Varying an antibody against a helix-turn-helix DNA binding domain protein

The target was a helix-turn-helix DNA binding domain protein, or possibly one domain of it: MKVTVTAEWQEFHRNDVHGHRVEVAGYTAVVEQVSKADWKNGDYSPVWQLTVLQDHLRIVEVGQRDTLQDAKSAAETVIQADIQRNYNGAV

The starting binder was an antibody Fv: VH: QVQLVQSGAEVKKPGASVKVSCKAFGYIFTDYLIHWVRQAPGQGLEWVGWIYLKNGFTRYAQKFQGRVTMTRDTSISTAYMELSRLRSDDTAVYYCARSSDATGGMIPGYWGQGTMVTVSS VL: DIQMTQSPSSVSASVGDRVTIACQASQSISDALNWYQQRPGKAPQLLIYKASSLQSGVPSRFSGSGSGTDFTLTINSLQPEDFATYYCQQFYFLPWTFGGGTKLEIK

The site lay mostly on the target's strands. Leu53, Leu57, Ile59 and Val62 offered a hydrophobic surface, while Arg14, Arg21, Glu32 and Gln49 supplied charged and polar partners. Antibody residues are marked HC for heavy chain or LC for light chain and numbered sequentially along each, and unmarked residues belong to the target. None of these antibodies was made or assayed, so every structure and outcome is a prediction.

The first step changed HC phenylalanine 57 to isoleucine in CDR-H2, where the ring had rested on Val62, Gly63 and Gln64. The substitution was predicted to strengthen binding greatly, and the variant became the running best. Isoleucine covered the same residues, while hydrogen bonds appeared from HC Arg59 to Gln49 and from framework residues HC Val68 and HC Thr69 to Trp39. The smaller side chain may have let the heavy chain settle closer.

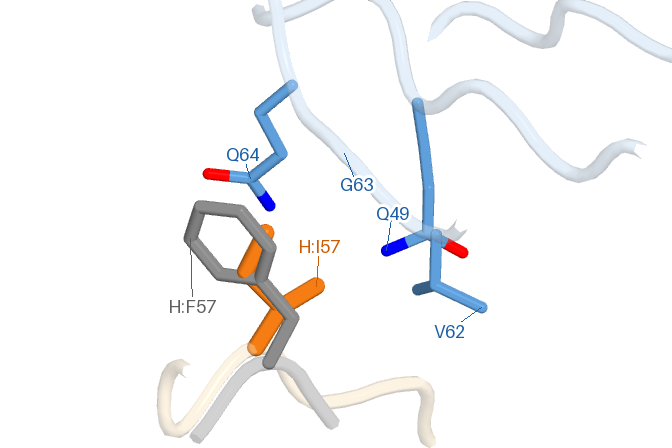
HC phenylalanine 57 (gray) to isoleucine (orange), with target Gln49, Val62, Gly63 and Gln64 in blue. Here and below, any dashes link polar atoms that lie close in one sampled model; the description keeps to bonds found in a majority of the models.

The second step changed HC tyrosine 52 to histidine, replacing a CDR-H2 ring that lay against Ile59 and Val62. This variant scored below the running best and was dropped. Histidine reached only Val62, and the hydrogen bonds to Trp39 disappeared. A smaller, more polar ring probably covered this hydrophobic pair less well.

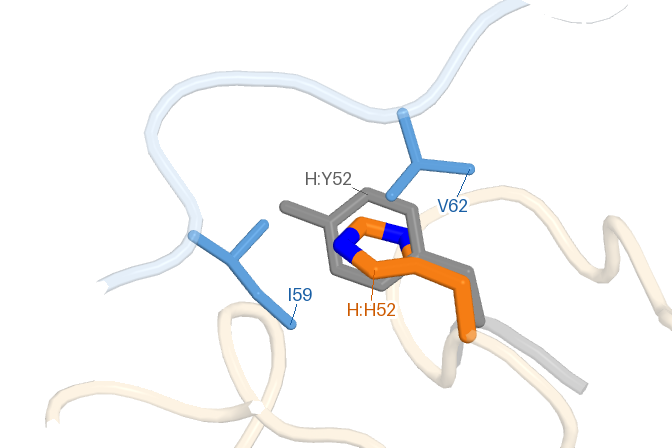
HC tyrosine 52 to histidine, beside target Ile59 and Val62.

Next came HC methionine 106 to phenylalanine in CDR-H3. Methionine had touched Leu53 and Ile59 and shared a backbone hydrogen bond with Leu57. Predicted binding was about the same, so the running best stood. The ring met Thr51 and Leu53 but gave up Ile59 and the backbone bond, which suggests an even trade between two hydrophobic side chains.

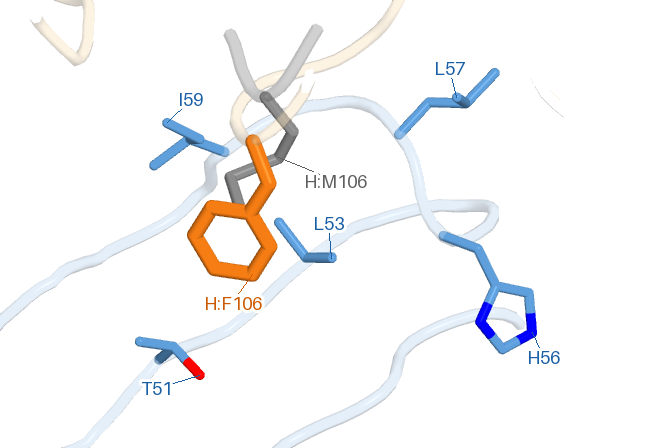
HC methionine 106 to phenylalanine, among target Thr51, Leu53, Leu57 and Ile59.

The fourth step combined HC methionine 106 to phenylalanine with two CDR-L3 substitutions, LC phenylalanine 93 to aspartate and LC leucine 94 to tyrosine. The methionine sat as before, LC Phe93 leaned on Arg14, and LC Leu94 grazed Glu32. By the model, this variant was more likely to bind, and all three substitutions were carried forward. HC Phe106 now touched Thr51, Leu53 and Ile59, while LC Tyr94 still only grazed Glu32. LC Asp93 formed a salt bridge with Arg14, despite lying near the like charge of Glu32. That bridge is a plausible source of the gain, but it was not isolated.

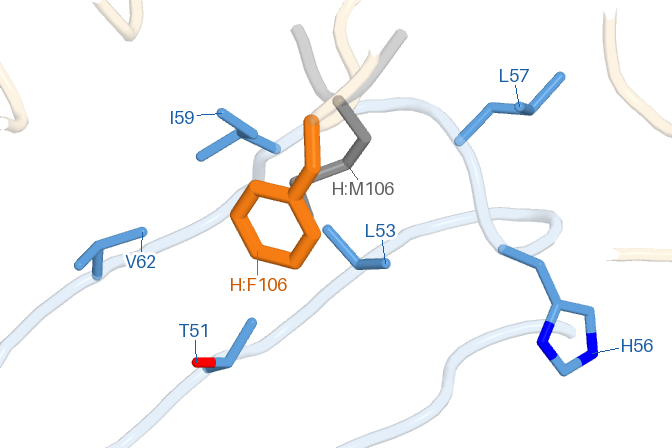
HC methionine 106 to phenylalanine, with target Thr51, Leu53, Leu57, Ile59 and Val62.

In the fifth step, the substitutions were HC arginine 59 to threonine, HC glycine 105 to glutamine and LC tyrosine 49 to glutamate. The arginine had formed a salt bridge with Glu32 and a hydrogen bond with Gln49, the glycine had brushed Leu57 and Ile59, and the framework tyrosine had rested on Leu57. The result scored far below the running best. HC Thr59 kept the hydrogen bond but not the salt bridge, HC Gln105 made only glancing contacts, and framework bonds to Trp39 and Lys40 were lost. Removing a charge pair and putting a carboxylate against Leu57 could both have hurt.

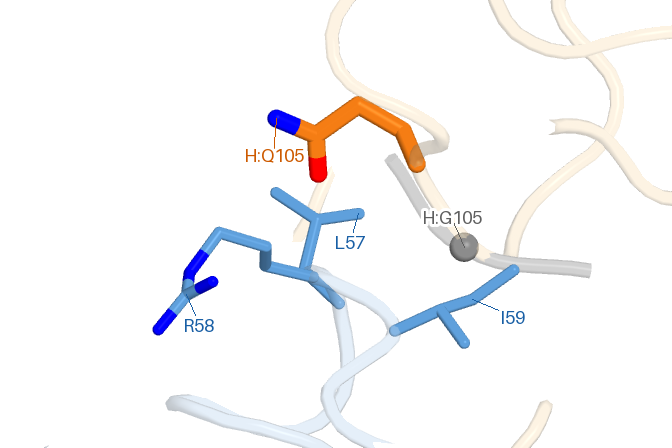
HC glycine 105 to glutamine, near target Leu57, Arg58 and Ile59.

The sixth step took HC threonine 103 to tryptophan, at a CDR-H3 position in faint contact with Leu57 and Arg58. This was predicted to weaken binding and was not kept. The indole lay against Gln54 and Arg58, but hydrogen bonds from HC Val68 to Trp39 and from LC Lys50 to the Asp55 backbone were lost. Making room for the large ring may have shifted the rest of the interface.

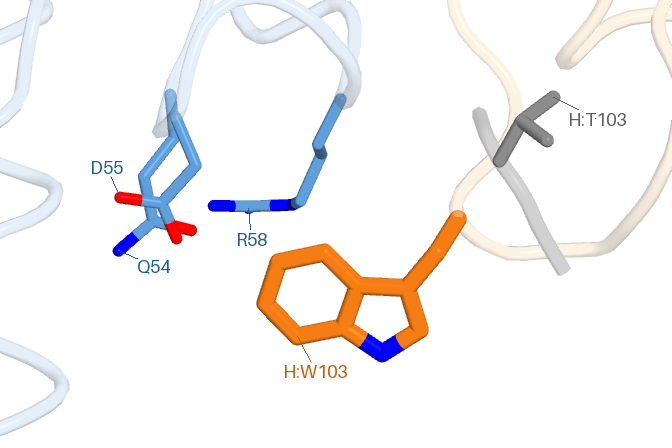
HC threonine 103 to tryptophan, with target Gln54, Asp55 and Arg58.

The seventh step changed HC glycine 104 to arginine, LC tyrosine 92 to methionine and LC tyrosine 94 to alanine. The glycine had shared a backbone hydrogen bond with Ile59, while the tyrosines had skimmed Arg14 and Glu32, respectively. The variant scored above the running best and replaced it. HC Arg104 lay against Leu57, presumably through the hydrocarbon part of its side chain, and HC Phe106 added both packing and a backbone hydrogen bond there. LC Met92 scarcely reached Arg21 and LC Ala94 had no lasting contact, but the backbone of LC Asp1 gained a hydrogen bond to Asn15. A closer fit around Leu57 may explain the combined gain.

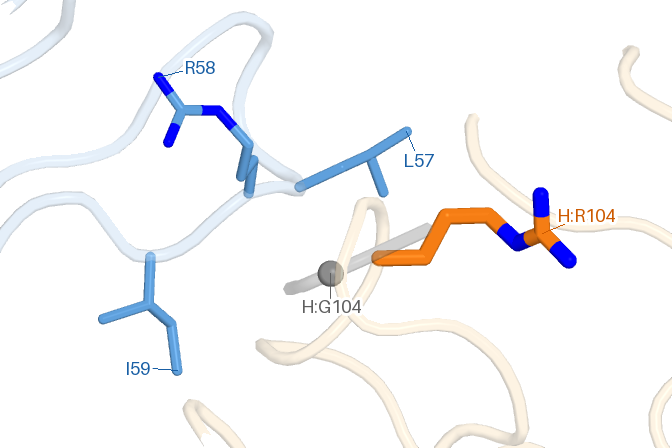
HC glycine 104 to arginine, beside target Leu57, Arg58 and Ile59.

The eighth step brought HC tyrosine 52 to serine, HC asparagine 55 to isoleucine and HC arginine 104 to tryptophan. The tyrosine had covered Ile59 and Val62, the asparagine had hydrogen-bonded to the Val62 backbone, and the arginine had touched Leu57. By the model, this antibody was far less likely to bind, and it was discarded. It could not be placed reliably on the target, so its contacts are unknown. On chemistry alone, serine lacks the ring's surface and an isoleucine side chain cannot form a hydrogen bond.

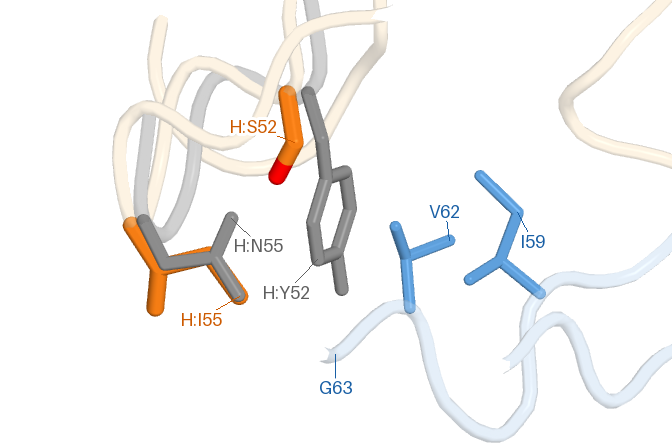
HC asparagine 55 to isoleucine and HC tyrosine 52 to serine, overlaid on the earlier design's pose near target Ile59, Val62 and Gly63.

The ninth step tried HC tyrosine 52 to leucine, HC asparagine 55 to glycine and HC phenylalanine 106 to valine. The first two had the contacts just described, and the phenylalanine had spanned Thr51, Leu53, Leu57 and Ile59. Together they were predicted to weaken binding severely, leaving the running best in place. The modelled pose was too uncertain to interpret, though shrinking all three side chains may have left much of the hydrophobic surface uncovered.

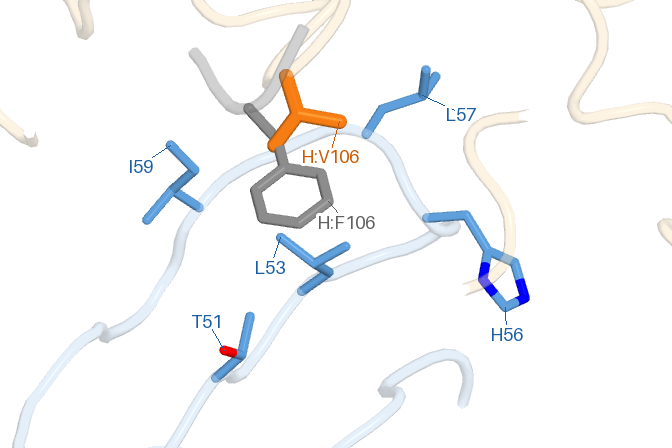
HC phenylalanine 106 to valine, with target Thr51, Leu53, Leu57 and Ile59.

In the tenth step came HC aspartate 31 to tryptophan, HC threonine 103 to histidine and HC glycine 105 to leucine. The aspartate, in CDR-H1, had grazed Ile59, while the threonine and glycine had paired backbone to backbone with Arg58 and Leu57, respectively. This set scored far below the running best. HC Trp31 found no steady partner, and both backbone bonds were lost, although HC Leu105 touched Leu57 and HC Arg104 gained a backbone bond to Ile59. The larger side chains may have changed how CDR-H3 lined up with the target strand.

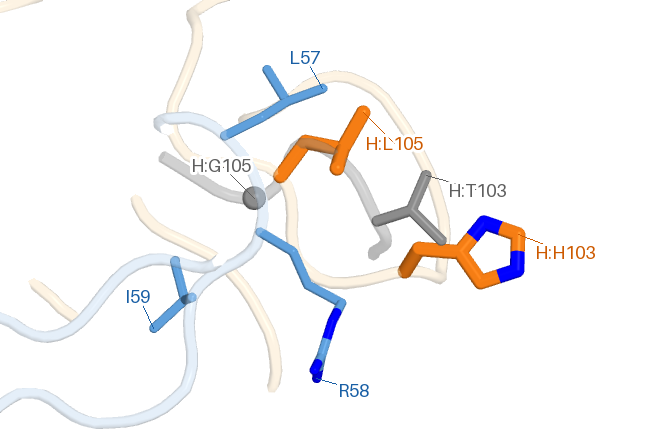
HC glycine 105 to leucine and HC threonine 103 to histidine, along target Leu57, Arg58 and Ile59.

The eleventh step stayed within CDR-H3, with HC aspartate 101 to valine, HC threonine 103 to lysine and HC phenylalanine 106 to isoleucine. The aspartate had no stable contact, the threonine backbone had bonded to Arg58, and the phenylalanine had covered Thr51 and the nearby hydrophobic residues. The model made this variant much less likely to bind, and it was set aside. HC Lys103 lost the backbone bond, HC Ile106 kept the hydrophobic contacts but missed Thr51, and bonds to Gln49, Trp39 and Lys40 dropped away elsewhere. A positive charge near Arg58 may have added to the cost.

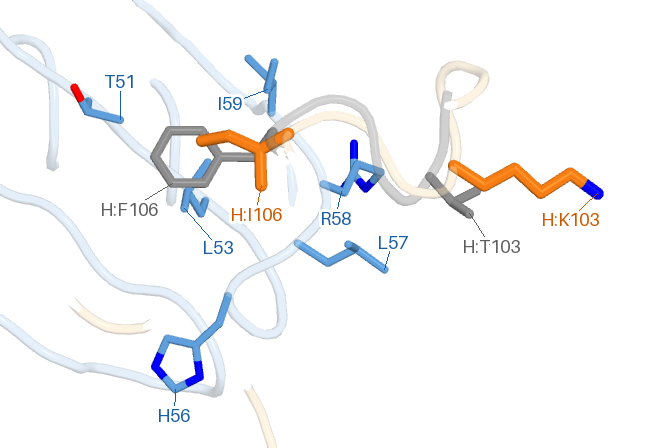
HC phenylalanine 106 to isoleucine and HC threonine 103 to lysine, with target Thr51, Leu53, Leu57, Arg58 and Ile59.

The twelfth step returned HC arginine 104 to glycine, removing a side chain that lay on Leu57. The reversal was predicted to weaken binding, so arginine stayed. Glycine only brushed Leu57 and Arg58, HC Thr103 lost its backbone bond to Arg58, and LC Phe91 came off Leu57. This lone substitution indicated that the arginine contributed in its own right, perhaps by steadying its neighbours as well as by direct contact.

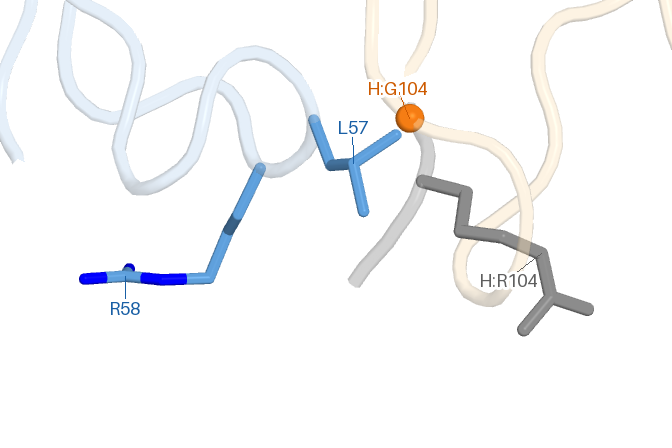
HC arginine 104 to glycine, next to target Leu57 and Arg58.

The thirteenth step changed HC aspartate 31 to valine, HC arginine 59 to lysine and HC phenylalanine 106 to histidine. These residues had, in turn, skimmed Ile59, bonded to Glu32 and Gln49, and covered the patch around Leu53. The variant scored far below the running best. With no trustworthy pose, contacts could not explain the result. Histidine may be too polar for that patch, and lysine keeps arginine's charge without its hydrogen-bonding geometry.

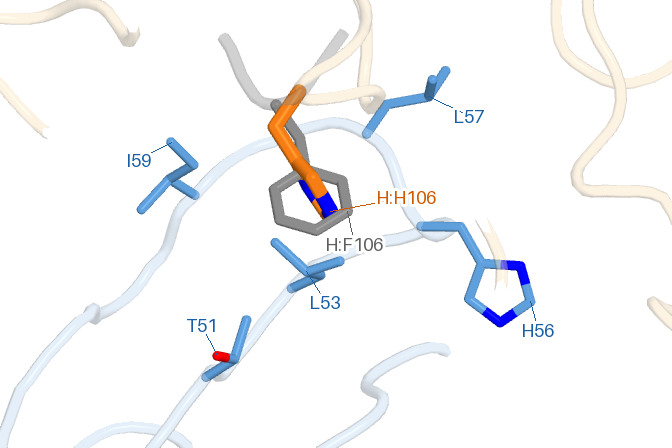
HC phenylalanine 106 to histidine, overlaid on the earlier design's pose among target Thr51, Leu53, Leu57 and Ile59.

The fourteenth step combined HC arginine 59 to asparagine, HC isoleucine 107 to tyrosine and LC lysine 50 to leucine. The arginine had held Glu32 and Gln49, the other two had flanked Leu57, and the lysine had also bonded to the Asp55 backbone. Binding was predicted to weaken sharply, and none was kept. The Glu32 salt bridge and Asp55 bond vanished, HC Tyr107 hardly reached Leu57, and HC Phe106 lost its backbone bond there. These losses probably outweighed the contacts that CDR-H3 picked up elsewhere.

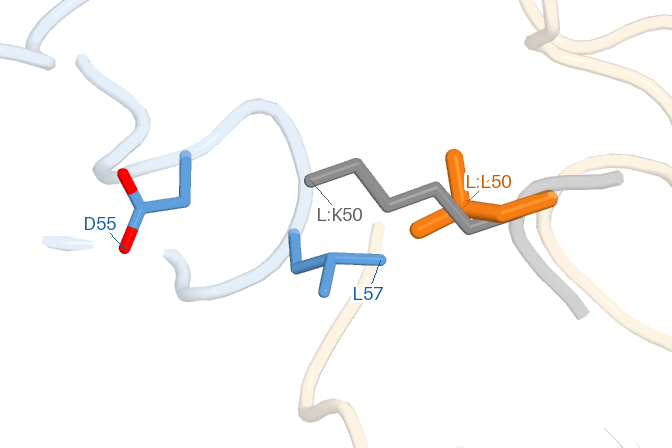
LC lysine 50 to leucine, beside target Asp55 and Leu57.

The fifteenth step brought HC leucine 33 to isoleucine, HC alanine 102 to glutamine and LC glutamine 27 to glutamate. The leucine had sat against Ile59, while the alanine and glutamine had lightly touched Arg58 and Arg14, respectively. By the model, the variant was less likely to bind than the running best. HC Ile33 kept Ile59 and LC Glu27 formed a salt bridge with Arg14, but HC Phe106 stopped packing against Leu57. The new bridge may have added little because LC Asp93 already paired with Arg14.

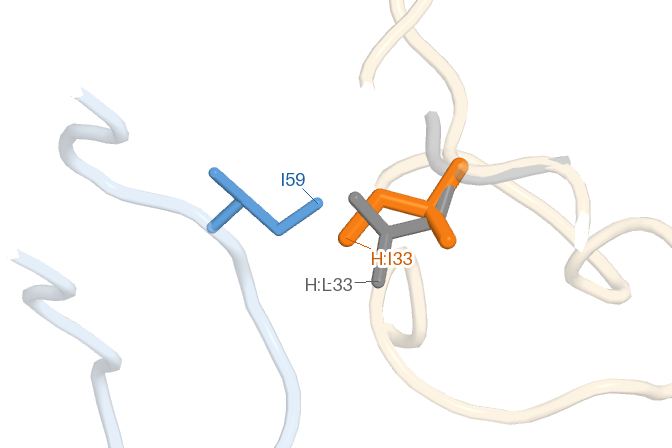
HC leucine 33 to isoleucine, with target Ile59.

The sixteenth step changed HC tyrosine 52 to serine, HC threonine 58 to serine and HC isoleucine 107 to leucine. The tyrosine had covered Ile59 and Val62, the threonine backbone had bonded to Gln49, and the isoleucine had touched Leu57. The combination scored far below the running best. HC Ser58 and HC Leu107 preserved their contacts, but HC Ser52 only grazed Val62, and HC Phe106 lost Thr51. The missing tyrosine ring is the likeliest cause, in line with the second step, though it was not isolated here.

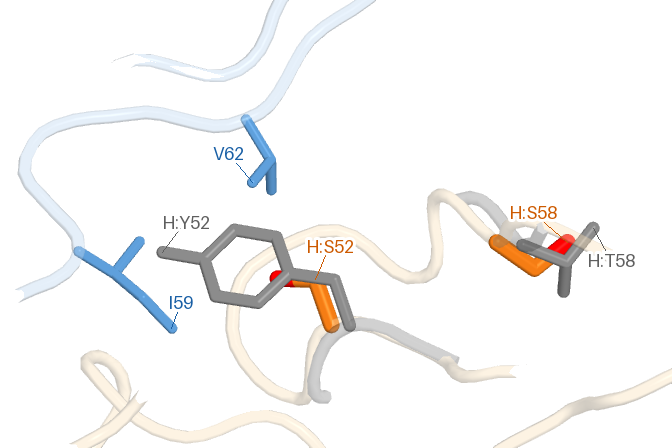
HC tyrosine 52 to serine and HC threonine 58 to serine, with target Ile59 and Val62.

The best design overall came from the seventh step and scored far above the start. It differed by HC Ile57, HC Arg104, HC Phe106, LC Met92, LC Asp93 and LC Ala94.

Its sequence was: VH: QVQLVQSGAEVKKPGASVKVSCKAFGYIFTDYLIHWVRQAPGQGLEWVGWIYLKNGITRYAQKFQGRVTMTRDTSISTAYMELSRLRSDDTAVYYCARSSDATRGFIPGYWGQGTMVTVSS VL: DIQMTQSPSSVSASVGDRVTIACQASQSISDALNWYQQRPGKAPQLLIYKASSLQSGVPSRFSGSGSGTDFTLTINSLQPEDFATYYCQQFMDAPWTFGGGTKLEIK

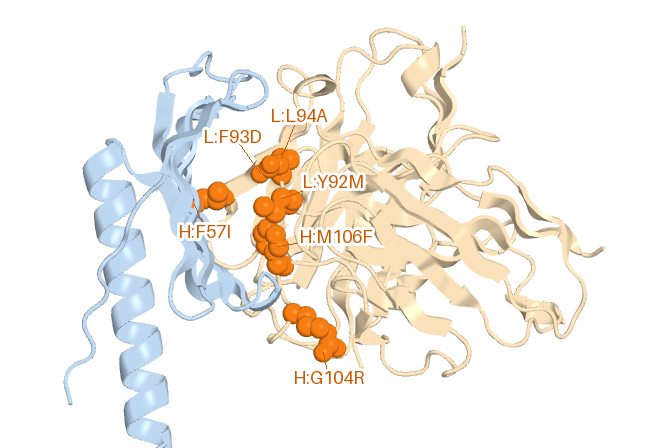
The whole final complex, with the target pale blue, the antibody pale orange and side chains that differ from the start as orange spheres.

Against this target, the predictions favor covering Leu53, Leu57, Ile59 and Val62 with well-fitted, largely nonpolar surfaces. In CDR-H2, that means tyrosine at HC 52 and isoleucine over phenylalanine at HC 57, alongside HC Trp50 and HC Asn55. In CDR-H3, it means arginine at HC 104, a large hydrophobic residue at HC 106 and an aliphatic one at HC 107, with small residues at HC 103 and HC 105, where the backbone paired with the target strand. Around that core, the predictions favor complementary polar partners: HC Arg59 for Glu32 and Gln49, LC Asp93 for Arg14 and Arg21, and LC Lys50 for the Asp55 backbone.

They argue against shrinking HC Tyr52, removing the HC Arg104 side chain or adding bulk at HC 103. Replacing HC Arg59, enlarging HC Gly105 and putting valine, isoleucine or histidine at HC 106 also look unfavorable, though those changes appeared only alongside other substitutions.